Side-chain swaps in an antibody Fv modelled against a bacterial glutaredoxin domain-containing protein

Target, a glutaredoxin domain-containing protein from bacteria: MKIILYSTGCPKCKVLKHKLEEKGIAYTENNTVDEMLSLGIVQVPVLSVDGELLDFQTANQWVNQH

Starting Fv, with each chain numbered sequentially: VH: QVQLQESGPGLVKPSETLSLTCTVSGGSISSSSQSWGWIRQPPGKGLEWIGSIFGSGKTFYNPSLKSRVTISVDTSKNQFSLKMNSMTAADTAVYYCARVRILYLSDSQHLVLVIMNYWGQGTLVTVSS VL: QSALTQPPSVSGAPGQRVAISCTGSSANIGAGNEVHWYQQLPRTAPKLLIYGNTNRASGVPDRFSGSQSGTSASLVITGLQPEDEADYFCQSADNIPNGAVFGTGTKVTVL

In silico complex, binder last:
């Protein structure tokens, strides 16, 4: 399972990062704006779960369940 | 390839409302990853961003113009439009529509990035009695 | 709210190098917001030239390059050609007030 957190360091970005770390979920953080644009990302944070892009609300629910 | 065409009146009387439409061809206005914007340029002067809109109807406005600007979409006609109230001589400008890439913060709605990656040809709007 | 500051004009002979500065503040470029550049040929619409500080838009020759440091950005044209005579605008996102902000514009004249 490959988990990528697309982040700019915003408050919700930090919340999601903290939750991933509390749950012990391995992830990589990507701060590259140009890559975010190429993927069609329009708002941050976004969590990628095996390539599926989850917005903050959906990502928060996903992390809570895992 | 996307093309953008502005349409609307070239002359507006002071205190009246400007109404412009941008027709998008060669691409869908409904794309979730693209937004659409209005920019103006007074003759011989610089560029001013007016605002932007996603196909969903989500908008971002220049704070200095927000009180008199409305941007809207018509997905069935593949168009978006600008309405600007209370026009004055200072609003005389070439008005451009554009395809815009936006990245924003989900919580505060602050813009991280705004790129006008493709522009229409522009239409001159003169405000005169 | 505040325009990014650019020199009103720069000039060079064909083949020379010209540089255009774009000076912002802590609320835009200095906050880490990226700088984009637009070329406006006479009586035409602006065209995206550089985005994300350094990335050339599709079809832009490599003699155009962008950079950013501190509260400022720069556009450099090497090997200046007659067709480069145009107005150039920088642009970034402004945090206060929230919005897109353009530079004051620079006319490049090819001698």
């Amino acid at each position: 399972m490959k988990i990528i957190l697309y982040s700019t360091g915003c408050p919700k970005c930090k919340v999601l990062k903290h939750k991933l770390e509390e749950k012990g979920i391995a992830y990589t953080e990507n701060n590259t704006v140009d890559e975010m644009l190429s993927l069609g990302i329009v708002q941050v944070p976004v969590l990628s779960v095996d390539g599926e892009l989850l917005d903050f609300q959906t990502a928060n629910q996903w992390v809570n369940q895992h | 390839q996307v093309q953008l065409q502005e349409s609307g009146p070239g002359l507006v009387k002071p205190s009246e409302t400007l109404s412009l439409t941008c027709t998008v061809s060669g691409g869908s206005i409904s794309s979730s990853s693209q937004s659409w914007g209005w920019i103006r340029q007074p003759p011989g002067k610089g560029l001013e961003w007016i605002g932007s809109i996603f196909g969903s109807g989500k908008t971002f406005y220049n704070p200095s113009l927000k009180s008199r600007v409305t941007i809207s979409v018509d997905t069935s006609k593949n168009q978006f439009s600008l309405k600007m109230n209370s026009m004055t001589a200072a609003d005389t400008a070439v008005y451009y529509c554009a395809r815009v890439r936006i990245l924003y913060l989900s919580d505060s709605q602050h813009l991280v990035l705004v790129i006008m990656n493709y522009w229409g040809q522009g239409t001159l709007v003169t405000v005169s009695s | 709210q505040s325009a990014l500051t650019q020199p009103p004009s720069v000039s060079g002979a064909p083949g020379q190098r010209v540089a255009i500065s774009c000076t912002g503040s802590s609320a835009n470029i200095g906050a880490g917001n990226e700088v984009h550049w637009y070329q406006q040929l006479p009586r035409t619409a602006p065209k995206l030239l550089i985005y994300g500080n350094t990335n050339r838009a599709s079809g832009v020759p490599d003699r155009f390059s962008g950079s950013q440091s501190g509260t400022s950005a720069s556009l450099v044209i090497t090997g200046l050609q007659p067709e480069d005579e145009a107005d150039y605008f920088c642009q970034s996102a402004d945090n206060i007030p929230n919005g897109a902000v353009f530079g004051t514009g620079t006319k490049v004249t090819v001698l």

Every structure and outcome here reflects a computer model's view of the interface, and none is a laboratory measurement.

(1) The first mutant carries H:Y104L (H: and L: mark the binder's heavy and light chains, and target residues have no prefix). H:Y104, in CDR-H3, pairs its backbone with those of V42 and V44, lies against V42 and Q43, and hydrogen-bonds to Q43. Compared with the starting Fv, which is the working design for now, the mutant is predicted to bind worse. The model cannot place it reliably on the target. Leucine can still make backbone hydrogen bonds, so the loss probably lies in tyrosine's flat ring or its hydroxyl.

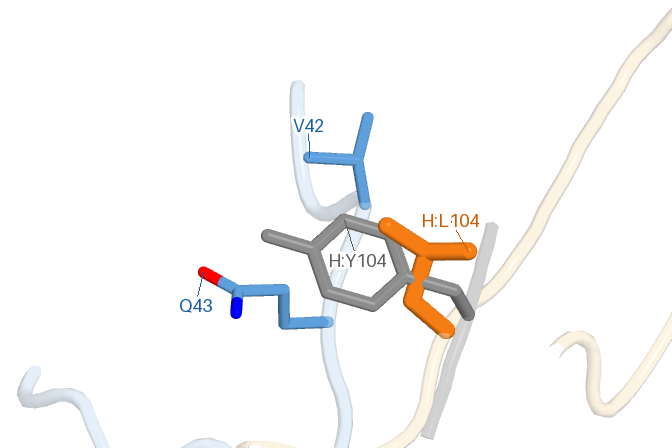
H:Y104L beside target V42 and Q43, with the old side chain in gray, the new one in orange and the target's residues in blue. These views use one predicted model apiece and draw its polar contacts as dashes; some don't hold up in repeat predictions, and the text doesn't count them.

(2) H:L103Q replaces the neighboring leucine, which rests on the target loop formed by I41, V42, Q43 and V44. The swap is expected to make binding much weaker, and no dependable pose emerges. This surface is largely hydrophobic, and a glutamine amide buried there would probably give up water without finding new partners.

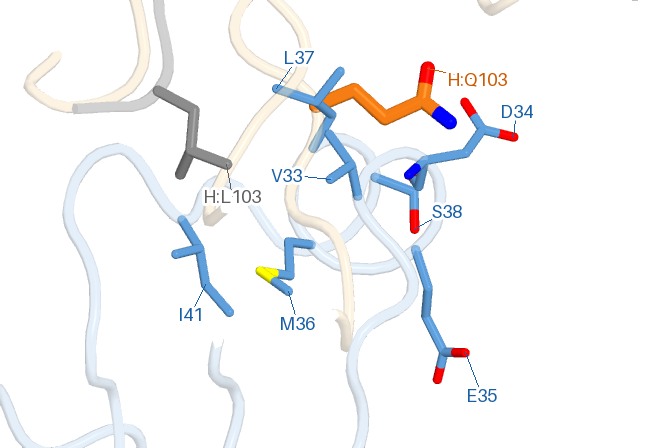
H:L103Q overlaid on the working design's pose, near target V33, M36, L37 and I41.

(3) H:L113I alters a CDR-H3 leucine that contacts L37. The mutant's modelled hold on the target is neither firmer nor looser than the working design's, and the swap is not kept. Isoleucine touches V33 instead, one helical turn away, apparently trading one hydrophobic contact for another of similar value.

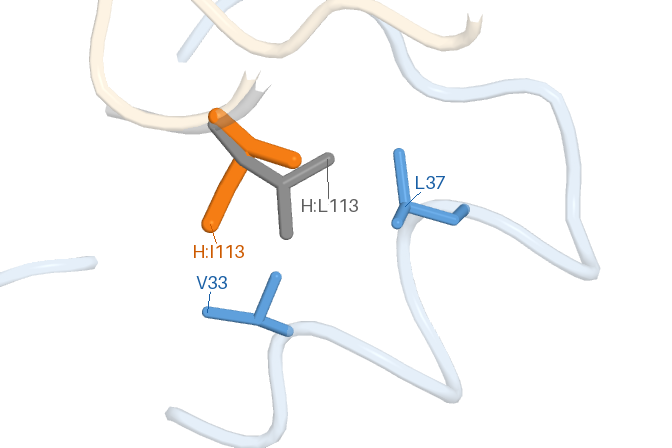
H:L113I with target V33 and L37.

(4) H:L105K+L:Y51F changes a CDR-H3 leucine lying against C10 and a framework tyrosine that grazes D34. With both introduced, the prediction is impaired binding, and the binder's placement becomes uncertain. The new lysine may be unwelcome so near the target's own K12, but its effect cannot be separated from the loss of the tyrosine hydroxyl.

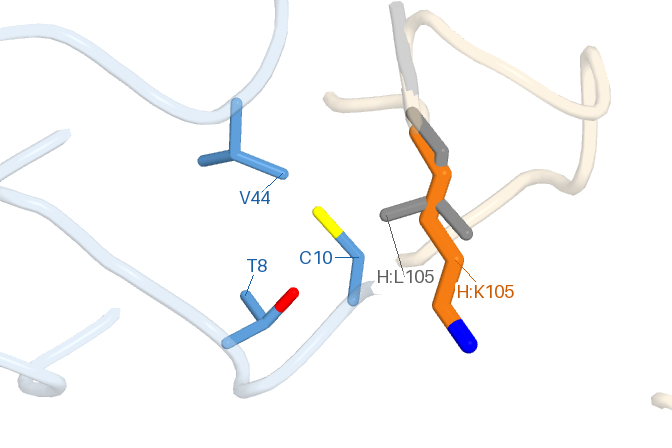
H:L105K, one swap of the pair, with target T8, C10 and V44.

(5) H:L103H returns to the leucine on the I41 to V44 loop. Predicted affinity falls sharply relative to the working design, and the model finds no convincing pose. Histidine is rigid and polar, so it likely matches neither the shape nor the nonpolar character of this spot.

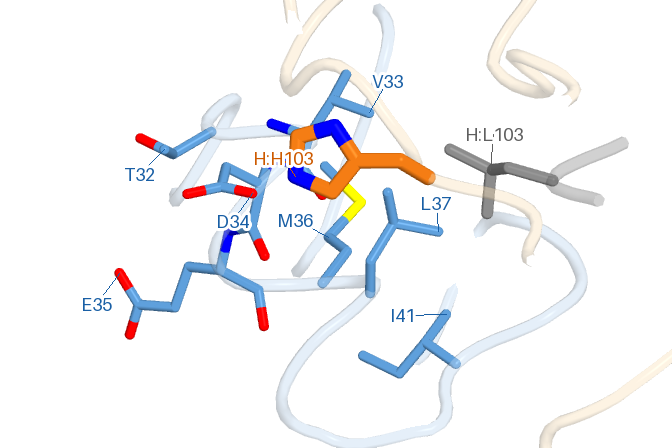
H:L103H overlaid on the working design's pose, near target V33, M36, L37 and I41.

(6) H:Y104D+L:Y51W replaces the tyrosine that runs along V42 to V44 and the one at the edge of D34. This mutant's computed binding is far worse than the working design's, with no well-defined complex. A short, charged aspartate is unlikely to cover V42 and Q43 as the ring does, which would agree with mutant 1. The bulky tryptophan may also contribute.

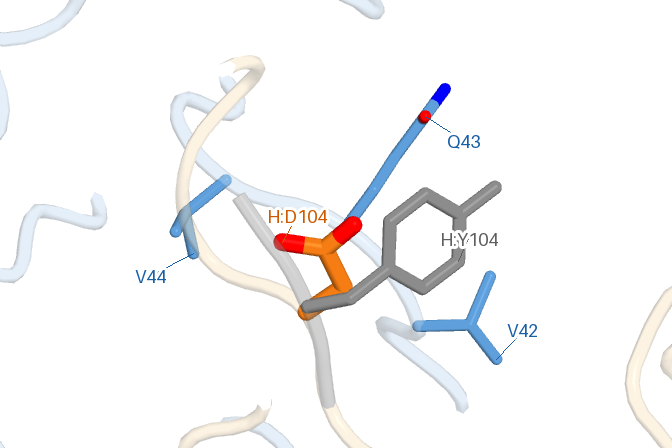
H:Y104D, one swap of the pair, overlaid on the working design's pose with target V42, Q43 and V44.

(7) H:L103R puts arginine in place of the leucine that contacts I41 through V44. In the model, this makes binding much weaker and leaves the pose unresolved. As with glutamine and histidine, the likely cost is a polar group among hydrophobic residues, here with extra length and a full charge.

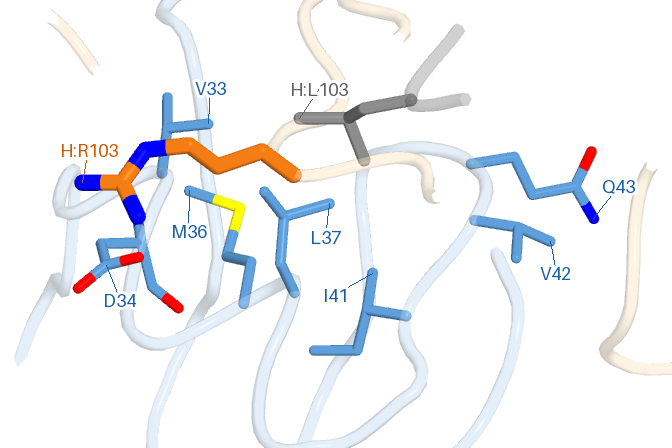
H:L103R overlaid on the working design's pose, near target M36, L37, I41 and V42.

(8) L:N55Y changes a CDR-L2 asparagine that has no consistent contact with the target. Its predicted grip is about the same as the working design's, so the asparagine stays. The tyrosine reaches D34 and leans on it, but a ring against a carboxylate seems to add little.

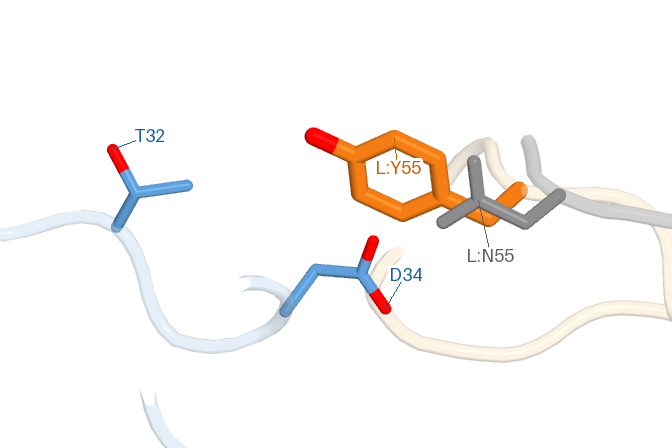
L:N55Y with target T32 and D34.

(9) H:S32Q+L:N55K combines a swap at a CDR-H1 serine that only brushes V42 with another at the same unengaged asparagine. The computed verdict is improved binding, and this mutant becomes the working design. H:Q32 still only brushes V42, while L:K55 now contacts D34. A positive charge near that aspartate is a plausible reason, although the pair does not show which swap is responsible.

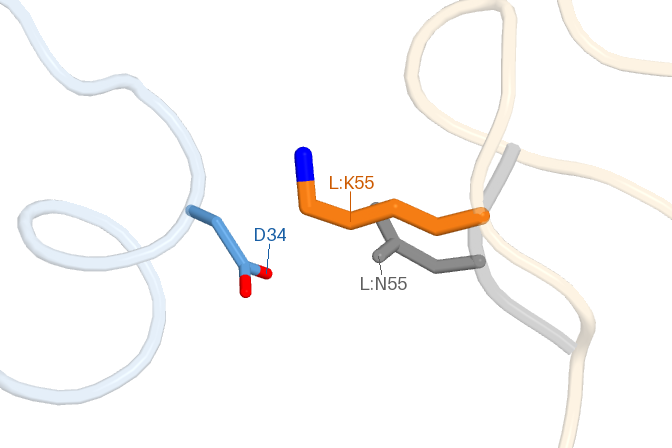
L:N55K, one swap of the pair, with target D34.

(10) H:L113Y revisits the leucine that touches L37. Predicted affinity rises greatly over the working design, and the swap is carried forward. Tyrosine contacts both V33 and L37, where leucine and isoleucine each reached only one, so its larger ring probably covers this helix face better. Other contacts shift too. L:K55 forms a salt bridge with D34, and the backbones of H:S106 and H:D107 hydrogen-bond to K12 and Q43, respectively. H:S106 gives up its packing on Q43 and its side-chain bond to V44, and H:D107 no longer lies against K12.

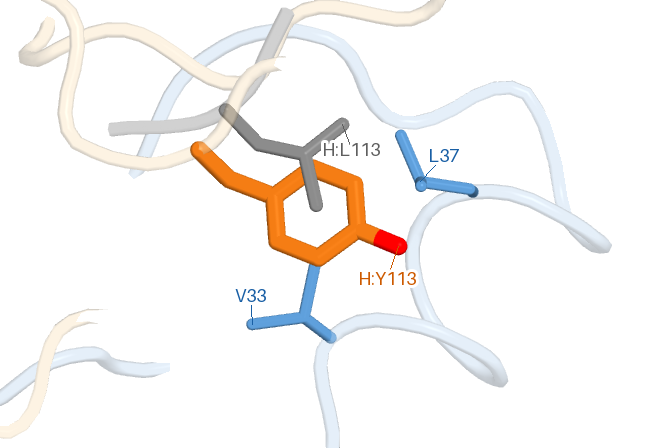
H:L113Y with target V33 and L37.

(11) H:L105E places an acid where leucine contacts C10. Set against the working design, the mutant is predicted to bind better, and it takes over that role. Glutamate lies along C10, P11 and K12 and hydrogen-bonds to the K12 backbone. P11 and K12 begin a helix, where exposed backbone NH groups typically welcome a carboxylate, and this probably explains the gain. H:S106 also picks up F56 and a hydrogen bond to Q43, while H:L103 shifts from Q43 and V44 toward L37.

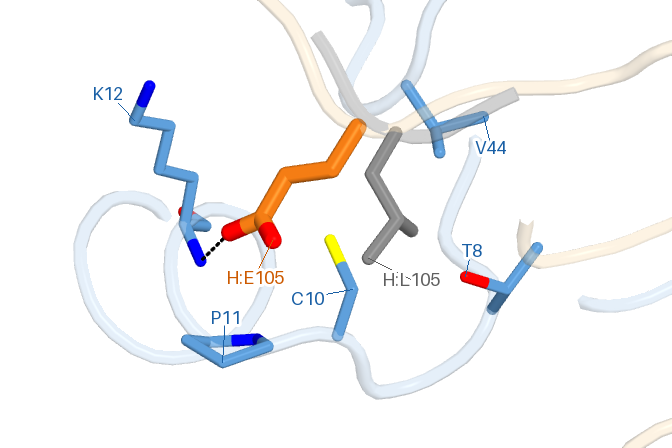
H:L105E with target C10, P11 and K12, along with T8 and V44.

(12) H:S106K replaces a serine that contacts F56, hydrogen-bonds to Q43, and bonds through its backbone to K12 and V44. Adding this swap is predicted to make binding much weaker, so the serine stays. Lysine keeps the V44 backbone pairing and rests on Q43, but loses F56 and the bonds to K12 and Q43. H:E105 also loses P11 and its bond to the K12 backbone. A long, positive side chain seems to upset this close network, and a new salt bridge from H:D107 to K12 does not compensate.

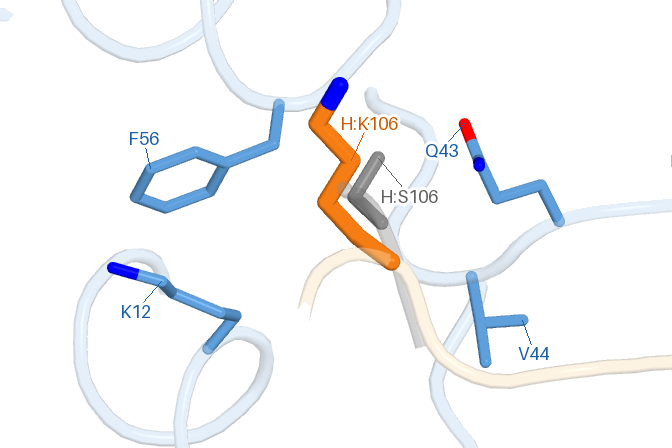
H:S106K with target K12, Q43, V44 and F56.

(13) H:E105M+H:D107E changes the glutamate that spans C10 to K12 and the aspartate whose backbone bonds to Q43. The modelled hold is far looser than the working design's, and neither swap is kept. Methionine retains C10 and P11 but loses K12, including the backbone bond. H:E107 gains F56 and a salt bridge with K12, while H:S106 loses its bonds to K12 and Q43. Neither swap can be blamed alone, but as in mutant 12, the salt bridge appears to be worth less than the hydrogen bonds lost.

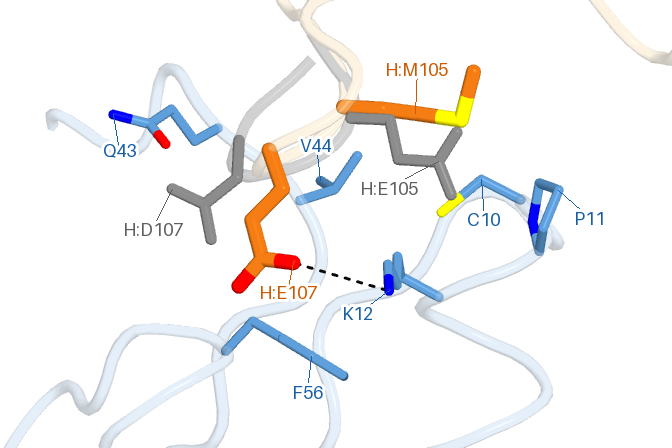
H:E105M+H:D107E with target C10, P11, K12, Q43 and F56.

(14) H:L103F enlarges the leucine, which in the working design sits among V33, M36, L37, I41 and V42. The prediction is severely impaired binding, and leucine is retained. Phenylalanine keeps those neighbors and adds T8 and V44. However, H:R101 loses its hydrogen bond to the L37 backbone, H:E105 leaves P11, and H:S106 loses its bond to K12. The ring probably overfills the pocket and displaces the loop, suggesting that size matters here as well as hydrophobicity.

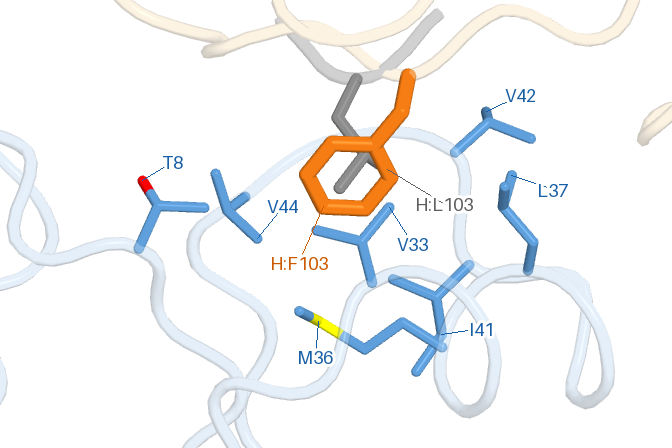
H:L103F among target T8, V33, M36, L37, I41, V42 and V44.

(15) H:S33R lengthens a CDR-H1 serine that now only skims G40 and V42. Computed affinity stays close to that of the working design, which is left unchanged. Arginine rests on G40 and hydrogen-bonds to the S38 backbone. Those contacts may be offset by the cost of immobilizing a long, flexible side chain.

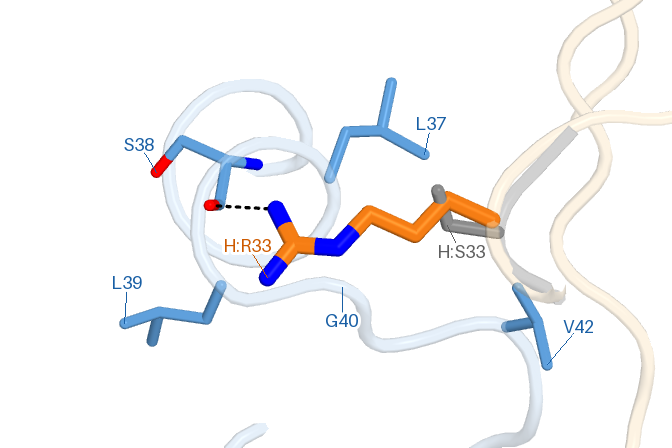
H:S33R with target S38, G40 and neighboring residues.

(16) H:Q32S+H:N117H reverts the glutamine that grazes V42 and changes a CDR-H3 asparagine with no lasting target contact. Predicted binding is equivalent to the working design's, and the pair is not adopted. H:S32 likewise grazes V42, H:H117 stays unengaged, and H:L103 loses contact with M36. Unless the two swaps cancel, this suggests that L:N55K mattered more than H:S32Q in mutant 9.

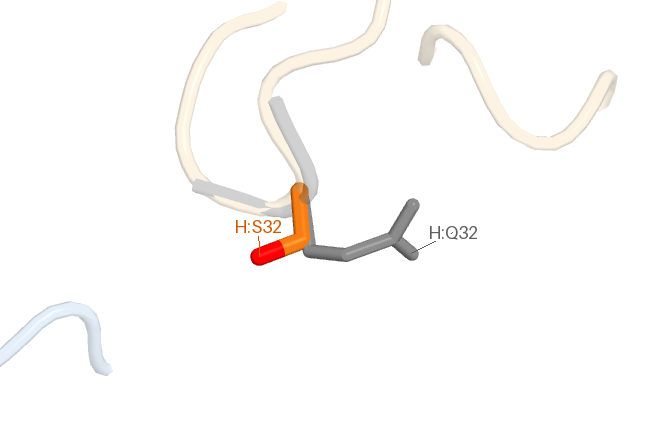
H:Q32S, one swap of the pair, with no target residue close enough to be drawn.

(17) H:V112P replaces a CDR-H3 valine that lies against T8. The swap is expected to make binding much weaker, and it is dropped. The model no longer settles on a pose. Proline removes a backbone NH and restricts the chain, so it may distort the loop next to H:Y113.

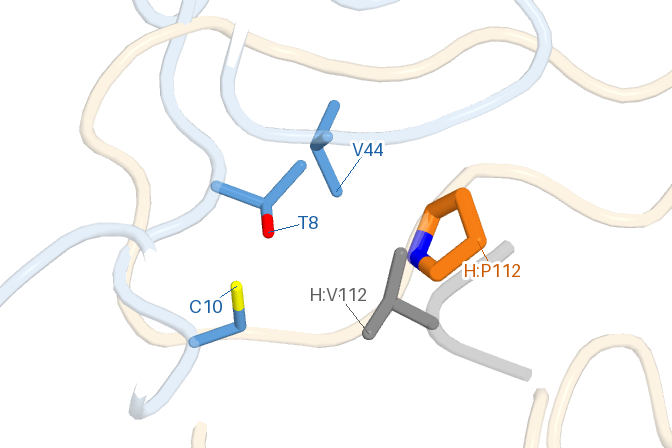
H:V112P overlaid on the working design's pose, with target T8, C10 and V44.

The best design overall is mutant 11, which carries H:S32Q+H:L105E+H:L113Y+L:N55K. It is predicted to bind far better than the starting Fv, and its interface is modelled with confidence.

Final Fv: VH: QVQLQESGPGLVKPSETLSLTCTVSGGSISSQSQSWGWIRQPPGKGLEWIGSIFGSGKTFYNPSLKSRVTISVDTSKNQFSLKMNSMTAADTAVYYCARVRILYESDSQHLVYVIMNYWGQGTLVTVSS VL: QSALTQPPSVSGAPGQRVAISCTGSSANIGAGNEVHWYQQLPRTAPKLLIYGNTKRASGVPDRFSGSQSGTSASLVITGLQPEDEADYFCQSADNIPNGAVFGTGTKVTVL

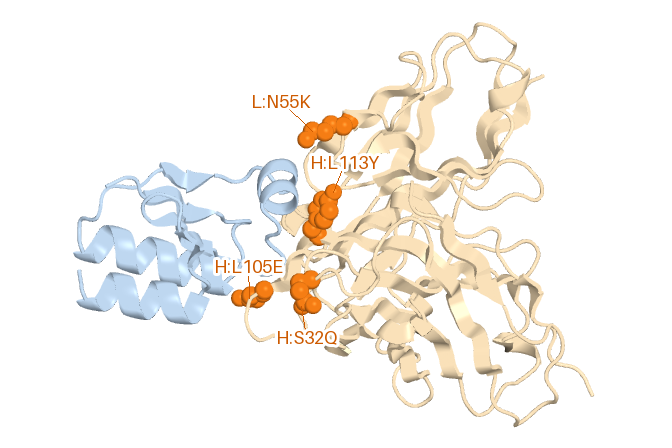
The whole final complex, with the target in pale blue, the binder in pale orange and the side chains that differ from the start as orange spheres.

For this target, the predictions favor a CDR-H3 that pairs its backbone with V42 and V44 and fits closely on either side. On the hydrophobic side, they favor leucine at H:103, among V33, M36, L37, I41 and V42, and tyrosine at H:104, over V42 and Q43. The largest predicted gain comes from a broad ring at H:113 that covers both V33 and L37. On the polar side, they favor glutamate at H:105 to meet the K12 backbone and a small serine at H:106 between K12, Q43 and F56. Lysine at L:55 supplies a salt bridge with D34, though its benefit is never tested alone. H:R101 on L37 and H:F54 on V42 also contribute contacts but are never varied.

The predictions disfavor polar, charged or oversized residues at H:103, loss of the tyrosine at H:104, lysine at H:106 and proline at H:112. Extra contacts at the rim, such as H:R33 or L:Y55, bring no clear predicted gain. Added packing or a salt bridge with K12 does not pay in the model when the central loop's hydrogen bonds are lost with it.